Designing an antibody Fv against a bacterial DUF4313 domain-containing protein

The surface this antibody covers on its target, a bacterial DUF4313 domain-containing protein, consists mostly of strands and loops, with acidic side chains set among aromatic ones.

Target sequence: MYYELQPLRIQAGWKVEYNNFSEYDIDEHGESDIHELNEDLLRLYNEKENLIIDLGWYPAYDANGNYILELFKNNEWGSPLERIISKSKTKIVNDIEKWVCYGFLEKYL

Starting design: VH: QVQLVQSGAEVKKPGASVKVSCKAFGYTFTDNKMHWVRQAPGQGLEWVGWIVPKNGITRYAQKFQGRVTMTRDTSISTAYMELSRLRSDDTAVYYCARHNLIERGSGLDYWGQGTMVTVSS VL: DIQMTQSPSSVSASVGDRVTIACQASQSSRFRENWYQQRPGKAPQLLIYKVNTLQSGVPSRFSGSGSGTDFTLTINSLQPEDFATYYCQQHLNEIATFGGGTKLEIK

Here is the predicted structure of the unmutated complex.
């Protein structure tokens, strides 16, 4: 891999199930490394609250795609609590770091 | 209607290569991923790899790394799988299968009819 | 290395029965777990994706569920056309892995 993993401020209580979310940013690095943008970028699990944060890029490997960031509770894959569609890596990083915090999650607990 | 039509059966000797084709109809070939999956007689399904037709990106199962090559020709909406240095345990039906890249979490929703490859001396 | 262990390897049942087929993944795939039906001599067909979402045209007697590494396919009130082999499958880190299959036979 050409890029390091994206630094993320993850609060206690979250387990990383996998992390392929690198510092590659299509807005900064162009399209030559588009293979960095796939369906399986990041998954975080909170066992206590049975929450999942899932990140992928769709359509995978396509410069015209978007990040899709979703929050699920209790394995309800058809009914995410939050869903963000954005091409902006900065926004996605900020939203991940917001979603892992108690202050944000309180309304779903 | 979405349809995947594969090339016909092949009989090969050990050490040869085979190239199977899969022509796509009824959808935008370049907006989807194409998988190859094989099934030996009386056995289960075994994933071989995938290709992204838009840009040619591939991923292969470790077992096939170095022996399989997946390519495509977007002008005729056709994917190819070539397997080299064939041996008798490569005898199988080889399927192509579509993976929708637009929908998150999609499965392999449309399959070709299969291509029987027989490797015998 | 991701492995899918599917059980039972075969099951005999009658029309009208309820059947449950289990699949266990060596690592958690969470959402990216799918089920396929394969009738003799035919290509597989997608039945369920994302653990519990029915593919278009699949009867409501089919359902899926799962948690962590453990997934199930349930068929309520079996019909004659349901006698086939069923495969689970997951995607993780861009790699697809199939279970060994479960042959559902008419009793």
């Amino acid at each position: 891999m050409y890029y390091e993993l994206q630094p993320l401020r993850i609060q206690a209580g979250w387990k990383v199930e996998y992390n392929n979310f690198s510092e590659y940013d299509i807005d900064e690095h162009g399209e030559s490394d588009i293979h960095e943008l796939n369906e399986d970028l990041l998954r975080l699990y909170n066992e206590k609250e049975n929450l999942i944060i899932d990140l992928g890029w769709y359509p995978a490997y396509d410069a015209n795609g978007n990040y899709i960031l979703e929050l699920f509770k209790n394995n309800e894959w058809g009914s995410p609590l939050e869903r963000i569609i954005s091409k902006s890596k900065t926004k996605i990083v900020n939203d991940i770091e917001k979603w892992v915090c108690y202050g944000f999650l309180e309304k779903y607990l | 209607q979405v349809q995947l039509v594969q090339s016909g059966a092949e009989v090969k000797k050990p050490g040869a290569s085979v190239k199977v084709s899969c022509k796509a109809f009824g959808y935008t070939f370049t907006d989807n991923k194409m998988h190859w999956v094989r099934q030996a007689p009386g056995q289960g399904l075994e994933w071989v790899g995938w290709i992204v037709p838009k840009n040619g990106i591939t991923r292969y199962a470790q077992k096939f790394q170095g022996r399989v090559t997946m390519t495509r020709d977007t002008s005729i909406s056709t994917a190819y799988m070539e397997l080299s240095r064939l041996r008798s345990d490569d005898t199988a039906v080889y399927y192509c299968a579509r993976h929708n890249l637009i929908e998150r979490g999609s499965g392999l929703d449309y399959w070709g009819q299969g291509t029987m490859v027989t490797v015998s001396s | 290395d991701i492995q899918m262990t599917q059980s039972p390897s075969s099951v005999s049942a009658s029309v009208g029965d309820r059947v449950t087929i289990a699949c266990q993944a060596s690592q958690s795939s969470r959402f990216r777990e799918n089920w396929y039906q394969q009738r003799p001599g035919k290509a597989p067909q997608l039945l369920i994706y994302k653990v519990n979402t029915l593919q278009s045209g699949v009867p409501s007697r089919f359902s899926g569920s799962g948690s962590g590494t453990d997934f199930t396919l349930t068929i309520n009130s079996l019909q004659p056309e349901d006698f086939a082999t069923y495969y689970c499958q997951q995607h993780l880190n861009e790699i697809a892995t199939f279970g060994g299959g479960t042959k559902l036979e008419i009793k």

Every structure and binding outcome here is a computed prediction, with no measurement behind it. Numbering runs sequentially along each chain, without an antibody scheme. Binder residues are marked VH or VL, and unmarked residues belong to the target. The starting design is the first running best.

Problem: With VH W50I and E103F plus VL F31W and R32M, does the binder hold the target any differently?

Solution: Yes, it is predicted to hold far less well. Previously, VH W50 rests against target Y61, and VL R32 forms salt bridges with D40 and D54. Losing these could be costly, but the variant cannot be placed reliably, so its contacts are unknown.

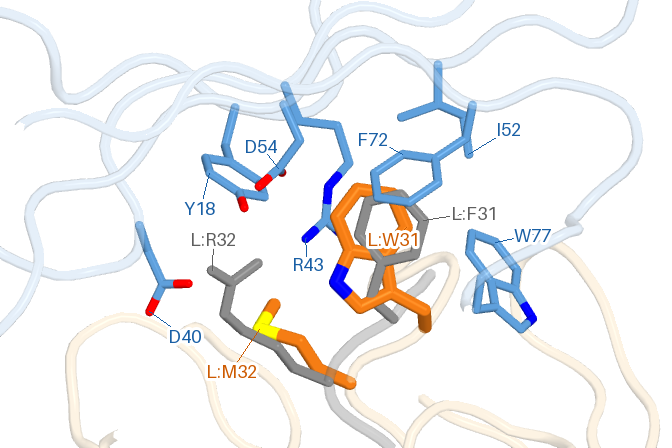
VL F31W and R32M near target D40, D54 and W77, with old side chains gray, new ones orange and target residues blue. These views use one predicted model apiece and draw its polar contacts as dashes; some don't hold up in repeat predictions, and the text doesn't count them.

Problem: Are VL R30K, R32F and N93S positive, negative or null for affinity?

Solution: Negative, by prediction. VL K30 lacks the arginine's salt bridge to E17, VL F32 finds no lasting partner, and VL S93 gives up a hydrogen bond to N20. An uncharged ring probably suits D40 and D54 poorly.

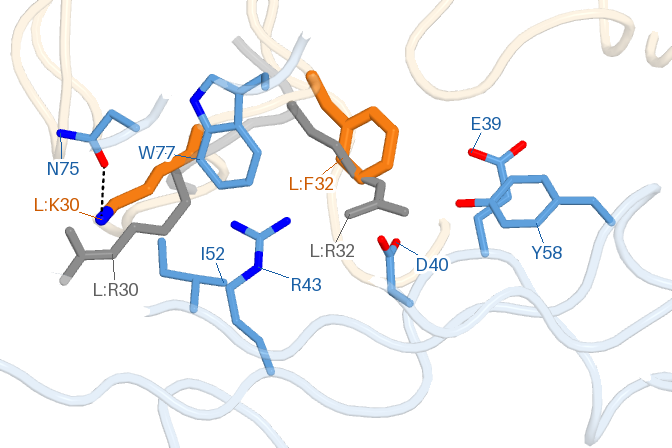
VL R30K and R32F near target D40, I52 and W77.

Problem: For binding, is the variant with VL R30W, F31M and N93Q an upgrade or a downgrade?

Solution: A predicted upgrade, and the new running best. VL W30 loses the E17 salt bridge but adds W77 to its packing against R43, Y45 and I52. Flexible VL M31 additionally reaches R43 and F72, while VL Q93 trades N20 for Y18 and a backbone hydrogen bond to D40. Broader packing may outweigh the lost charge pair.

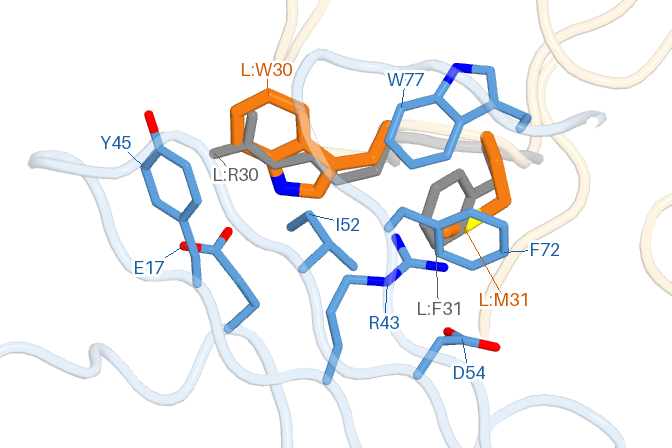
VL R30W and F31M near target I52, F72 and W77.

Problem: If we swap in VH N32S, I57L and H99Y with VL E94G, does the hold change?

Solution: Yes, the modelled hold improves, and all four carry forward. VH Y99 packs against and hydrogen-bonds to E39, which the shorter histidine only grazes, and VH L57 adds contact with H35. These gains plausibly offset the hydrogen bonds that VL E94 made to N38 and Y61. VH S32 stays off the target.

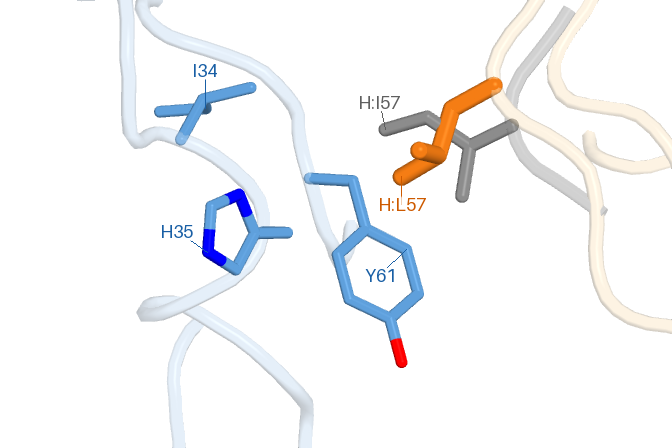
VH I57L near target I34, H35 and Y61.

Problem: How do VH V52Y, R59P and R104E with VL R32L rate for affinity?

Solution: Strongly negative in the prediction, with no dependable bound structure. In the running best, VH R104 pairs with D54 and E70, and VL R32 with D40 and D54. Removing one positive charge and reversing the other probably mismatches this acidic patch.

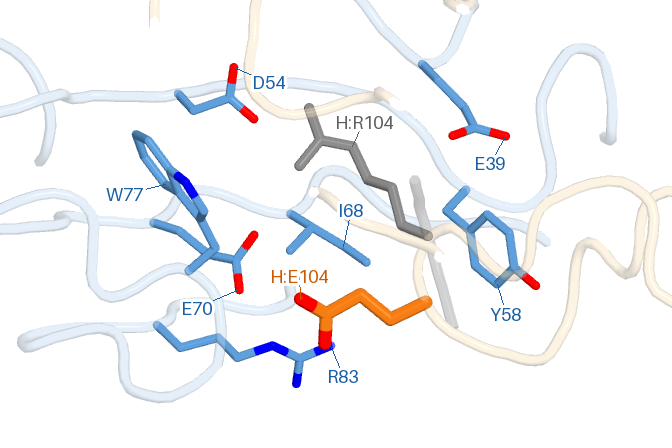
VH R104E, laid onto the earlier design's pose, near target E39, D54 and E70.

Problem: Do VH W50A, K54S, N55Y and N100Q make an upgrade or a downgrade?

Solution: A large predicted downgrade. The small VH A50 and S54 lose Y61 packing and the D62 salt bridge, respectively, and VH Q100 loses a backbone hydrogen bond to Y58. VH Y55 exchanges a hydrogen bond for packing against I34, H35 and Y61, apparently too little compensation.

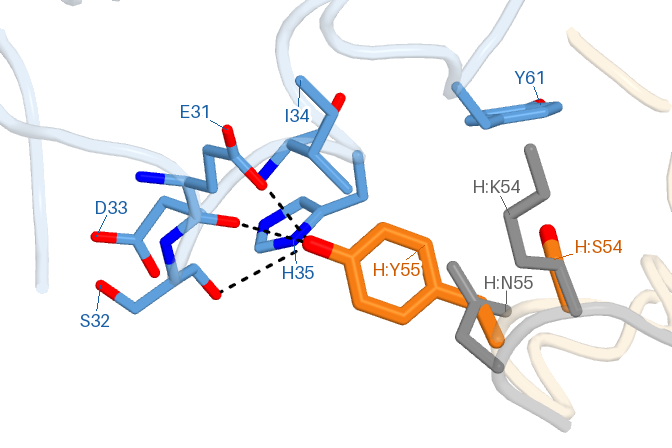
VH N55Y and K54S near target I34, H35 and Y61, with the old binder laid onto the new pose.

Problem: Does the grip differ with VH V52M and VL S29E, N52S and L92M?

Solution: Yes, the computed grip is much weaker. Both methionines keep their predecessors' partners, VL E29 trades a backbone hydrogen bond to R43 for a salt bridge, and VL S52 loses only glancing contacts. Elsewhere, VH R104 leaves E39 and I68, but the contacts do not clearly explain so large a drop.

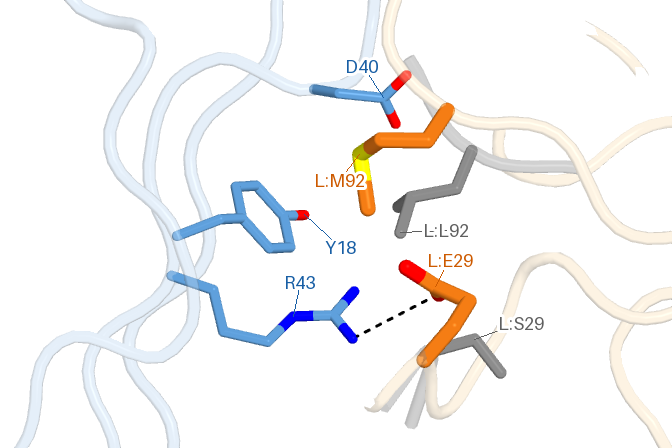
VL L92M and S29E near target Y18, D40 and R43.

Problem: Is the variant with VL W30R, M31F, Q93L and I95L positive, negative or null?

Solution: Most likely null for predicted affinity, so the running best stays. VL R30 regains the E17 salt bridge but sits near the like-charged R43. VL F31 loses R43 and F72, VL L93 adds packing against Y18 and D40, and VL L95 has no stable contact. Gains and losses may cancel.

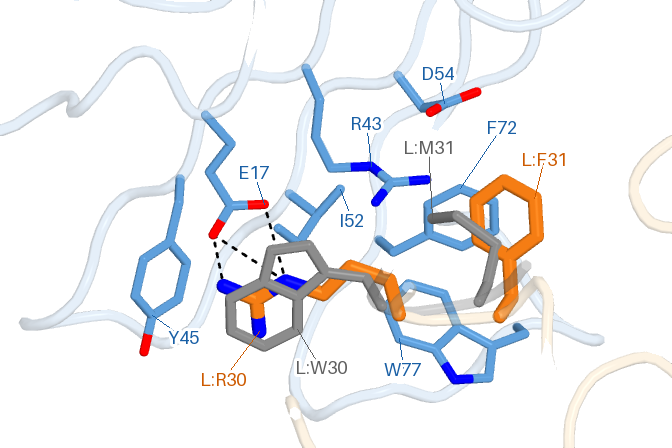
VL W30R and M31F near target E17, R43 and F72.

Problem: Are VH W50F and N100R with VL L92R an upgrade or a downgrade?

Solution: A steep downgrade in modelled binding. The smaller VH F50 only brushes Y61, VH R100 loses the backbone hydrogen bond to Y58, and VL R92 lacks leucine's packing against Y18 and D40. Neither arginine forms a salt bridge, suggesting that positive charge needs careful placement even on an acidic surface.

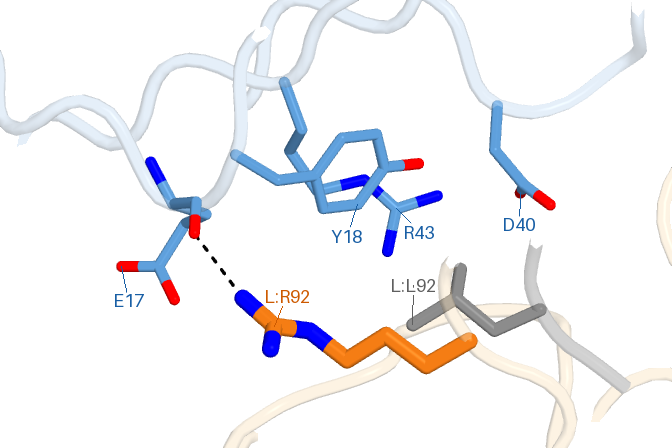
VL L92R near target E17, Y18 and D40.

Problem: With VH L101M and R104I plus VL W30H and M31Y, does the binder hold on differently?

Solution: Yes, it is expected to lose much of its hold. The VL replacements retain their partners, and VH M101 gains P59 and A60. VH I104 still lies against Y58 and I68 but cannot form salt bridges with D54 and E70, a plausible source of the loss.

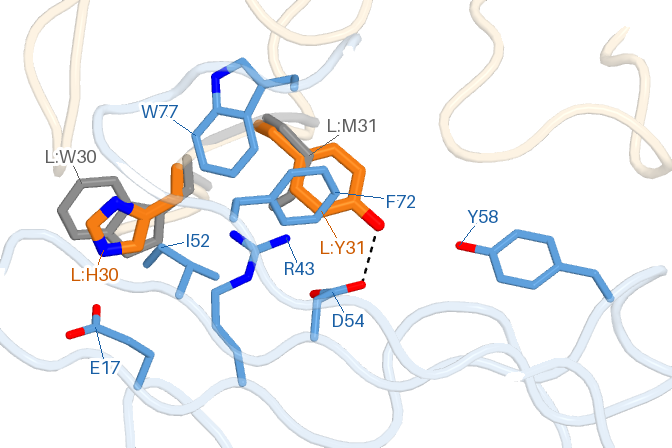
VL W30H and M31Y near target E17, D54 and W77.

Problem: How do VH I102Q and E103L with VL W30R rate for affinity?

Solution: Negative, as computed. VH Q102 gains P59, and VH L103 merely skims E39. VL R30 pairs with E17 but loses packing against R43 and Y45, while VH R104 and G105 lose hydrogen bonds to E39. Because VL W30R also appears in a neutral variant, it cannot simply take the blame.

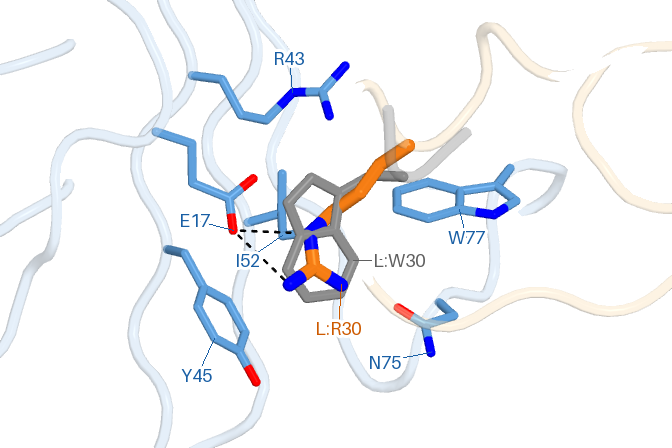
VL W30R near target E17, R43 and Y45.

Problem: Is VH I102R with VL W30R and M31F an upgrade or a downgrade?

Solution: A predicted downgrade. VH R102 meets P59 without finding an acidic partner, VL R30 pairs with E17 but brings like charge near R43, and VL F31 loses F72. The hydrogen bonds from VH R104 and G105 to E39 again disappear, which may contribute.

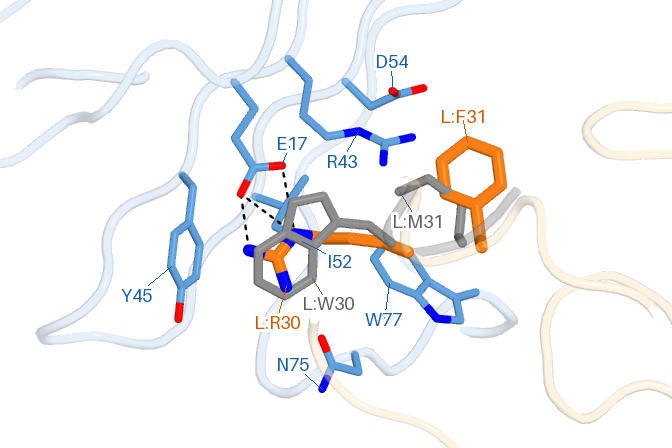
VL W30R and M31F near target E17, R43 and W77.

Problem: If we swap in VH Y99H with VL S28R, R32Y and G94M, does the hold change?

Solution: Yes, the predicted hold falls sharply. VH H99 scarcely reaches E39, and VL Y32 offers a hydrogen bond to Y58 in place of the D40 and D54 salt bridges. New contacts, including VL R28 pairing with E17 and VL M94 lying against N38 and Y61, seem unable to compensate.

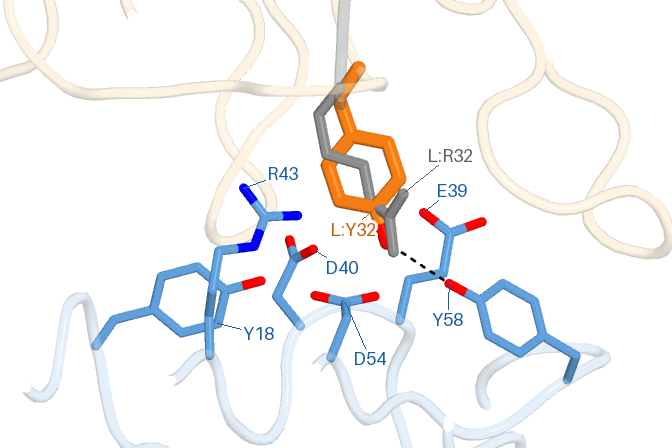
VL R32Y near target D40, D54 and Y58.

Problem: Are VH K33I, E103L and G105K with VL H91L positive, negative or null?

Solution: Positive for predicted affinity, making this the running best. VH K105 takes over the D54 salt bridge from VH R104 and hydrogen-bonds to Y58 and the E39 backbone. VH I33 keeps Y61 packing, and both leucines make only light contact. The lysine plausibly helps despite nearby R43, though no variant isolates it.

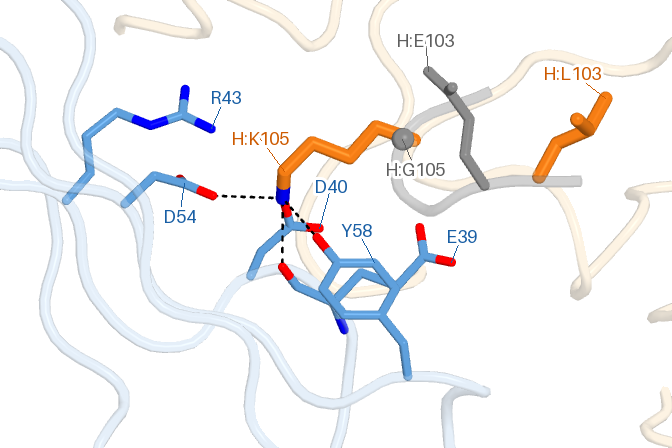
VH G105K and E103L near target E39, D54 and Y58.

Problem: Do VH P53A and N100D with VL N52S make an upgrade or a downgrade?

Solution: A computed upgrade, and all three carry forward. None of these positions touches the target consistently before or after. VL W30 gains N75 and trades R43 packing for a backbone hydrogen bond, while VL S29 loses R43 and VL M31 loses F72. These shifts leave the gain unexplained.

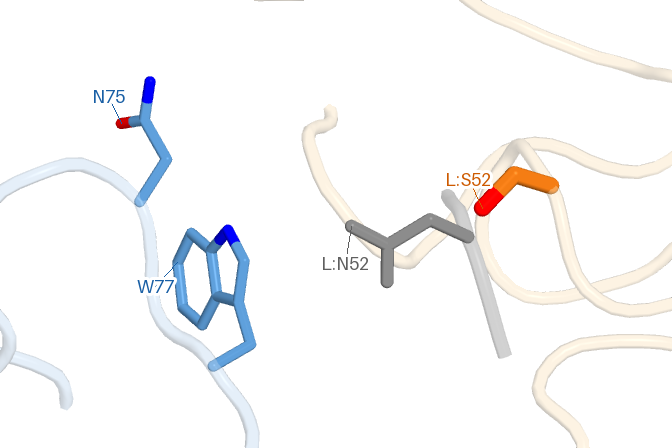
VL N52S near target N75 and W77.

Problem: Does the grip differ with VH L57V and Y99S plus VL W30S?

Solution: Yes, it is predicted to be far weaker, and no trustworthy complex emerges. All three side chains shrink, probably sacrificing the packing of VH L57 against H35 and Y61, VH Y99 against E39, and VL W30 against I52, N75 and W77.

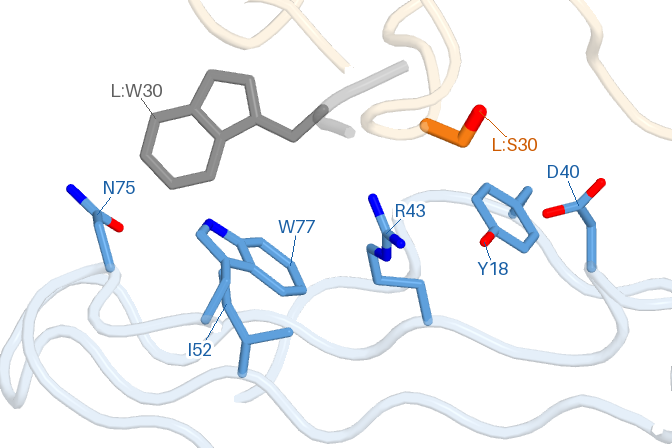
VL W30S, laid onto the earlier design's pose, near target I52, N75 and W77.

The overall best design carries VH N32S, K33I, P53A, I57L, H99Y, N100D, E103L and G105K, with VL R30W, F31M, N52S, H91L, N93Q and E94G. It is predicted to bind far better than the start, and its interface is modelled with confidence.

Final design: VH: QVQLVQSGAEVKKPGASVKVSCKAFGYTFTDSIMHWVRQAPGQGLEWVGWIVAKNGLTRYAQKFQGRVTMTRDTSISTAYMELSRLRSDDTAVYYCARYDLILRKSGLDYWGQGTMVTVSS VL: DIQMTQSPSSVSASVGDRVTIACQASQSSWMRENWYQQRPGKAPQLLIYKVSTLQSGVPSRFSGSGSGTDFTLTINSLQPEDFATYYCQQLLQGIATFGGGTKLEIK

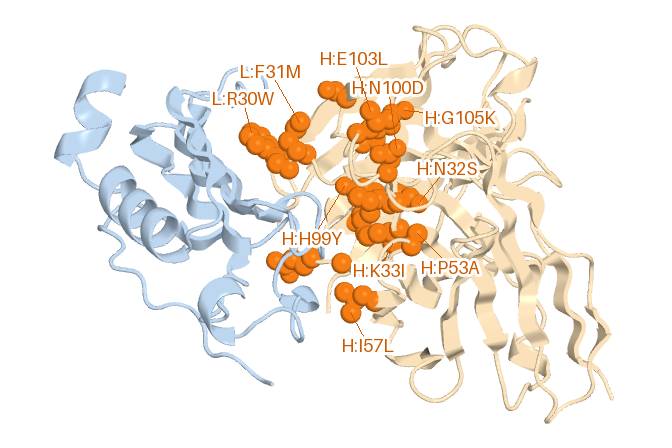
The whole final complex, with the target pale blue, the binder pale orange and side chains that differ from the start as orange spheres.

The predictions favor a nonpolar cluster around target Y61, built from VH I33, W50, V52 and L57, with VH K54 pairing with D62 and VH N55 hydrogen-bonding to the Y61 backbone. They also favor tyrosine at VH 99 against E39, tryptophan and methionine at VL 30 and 31 against W77, and leucine and glutamine at VL 92 and 93 beside Y18 and D40.

Near the acidic patch around D40 and D54, they favor long, positive side chains at VL 32, VH 104 and perhaps VH 105, although that lysine is not among the final model's steady contacts. They argue against removing either arginine, shrinking VH W50 or Y99, or adding positive charge that finds no partner. Every variant combines several replacements, so these preferences for single positions remain inferences.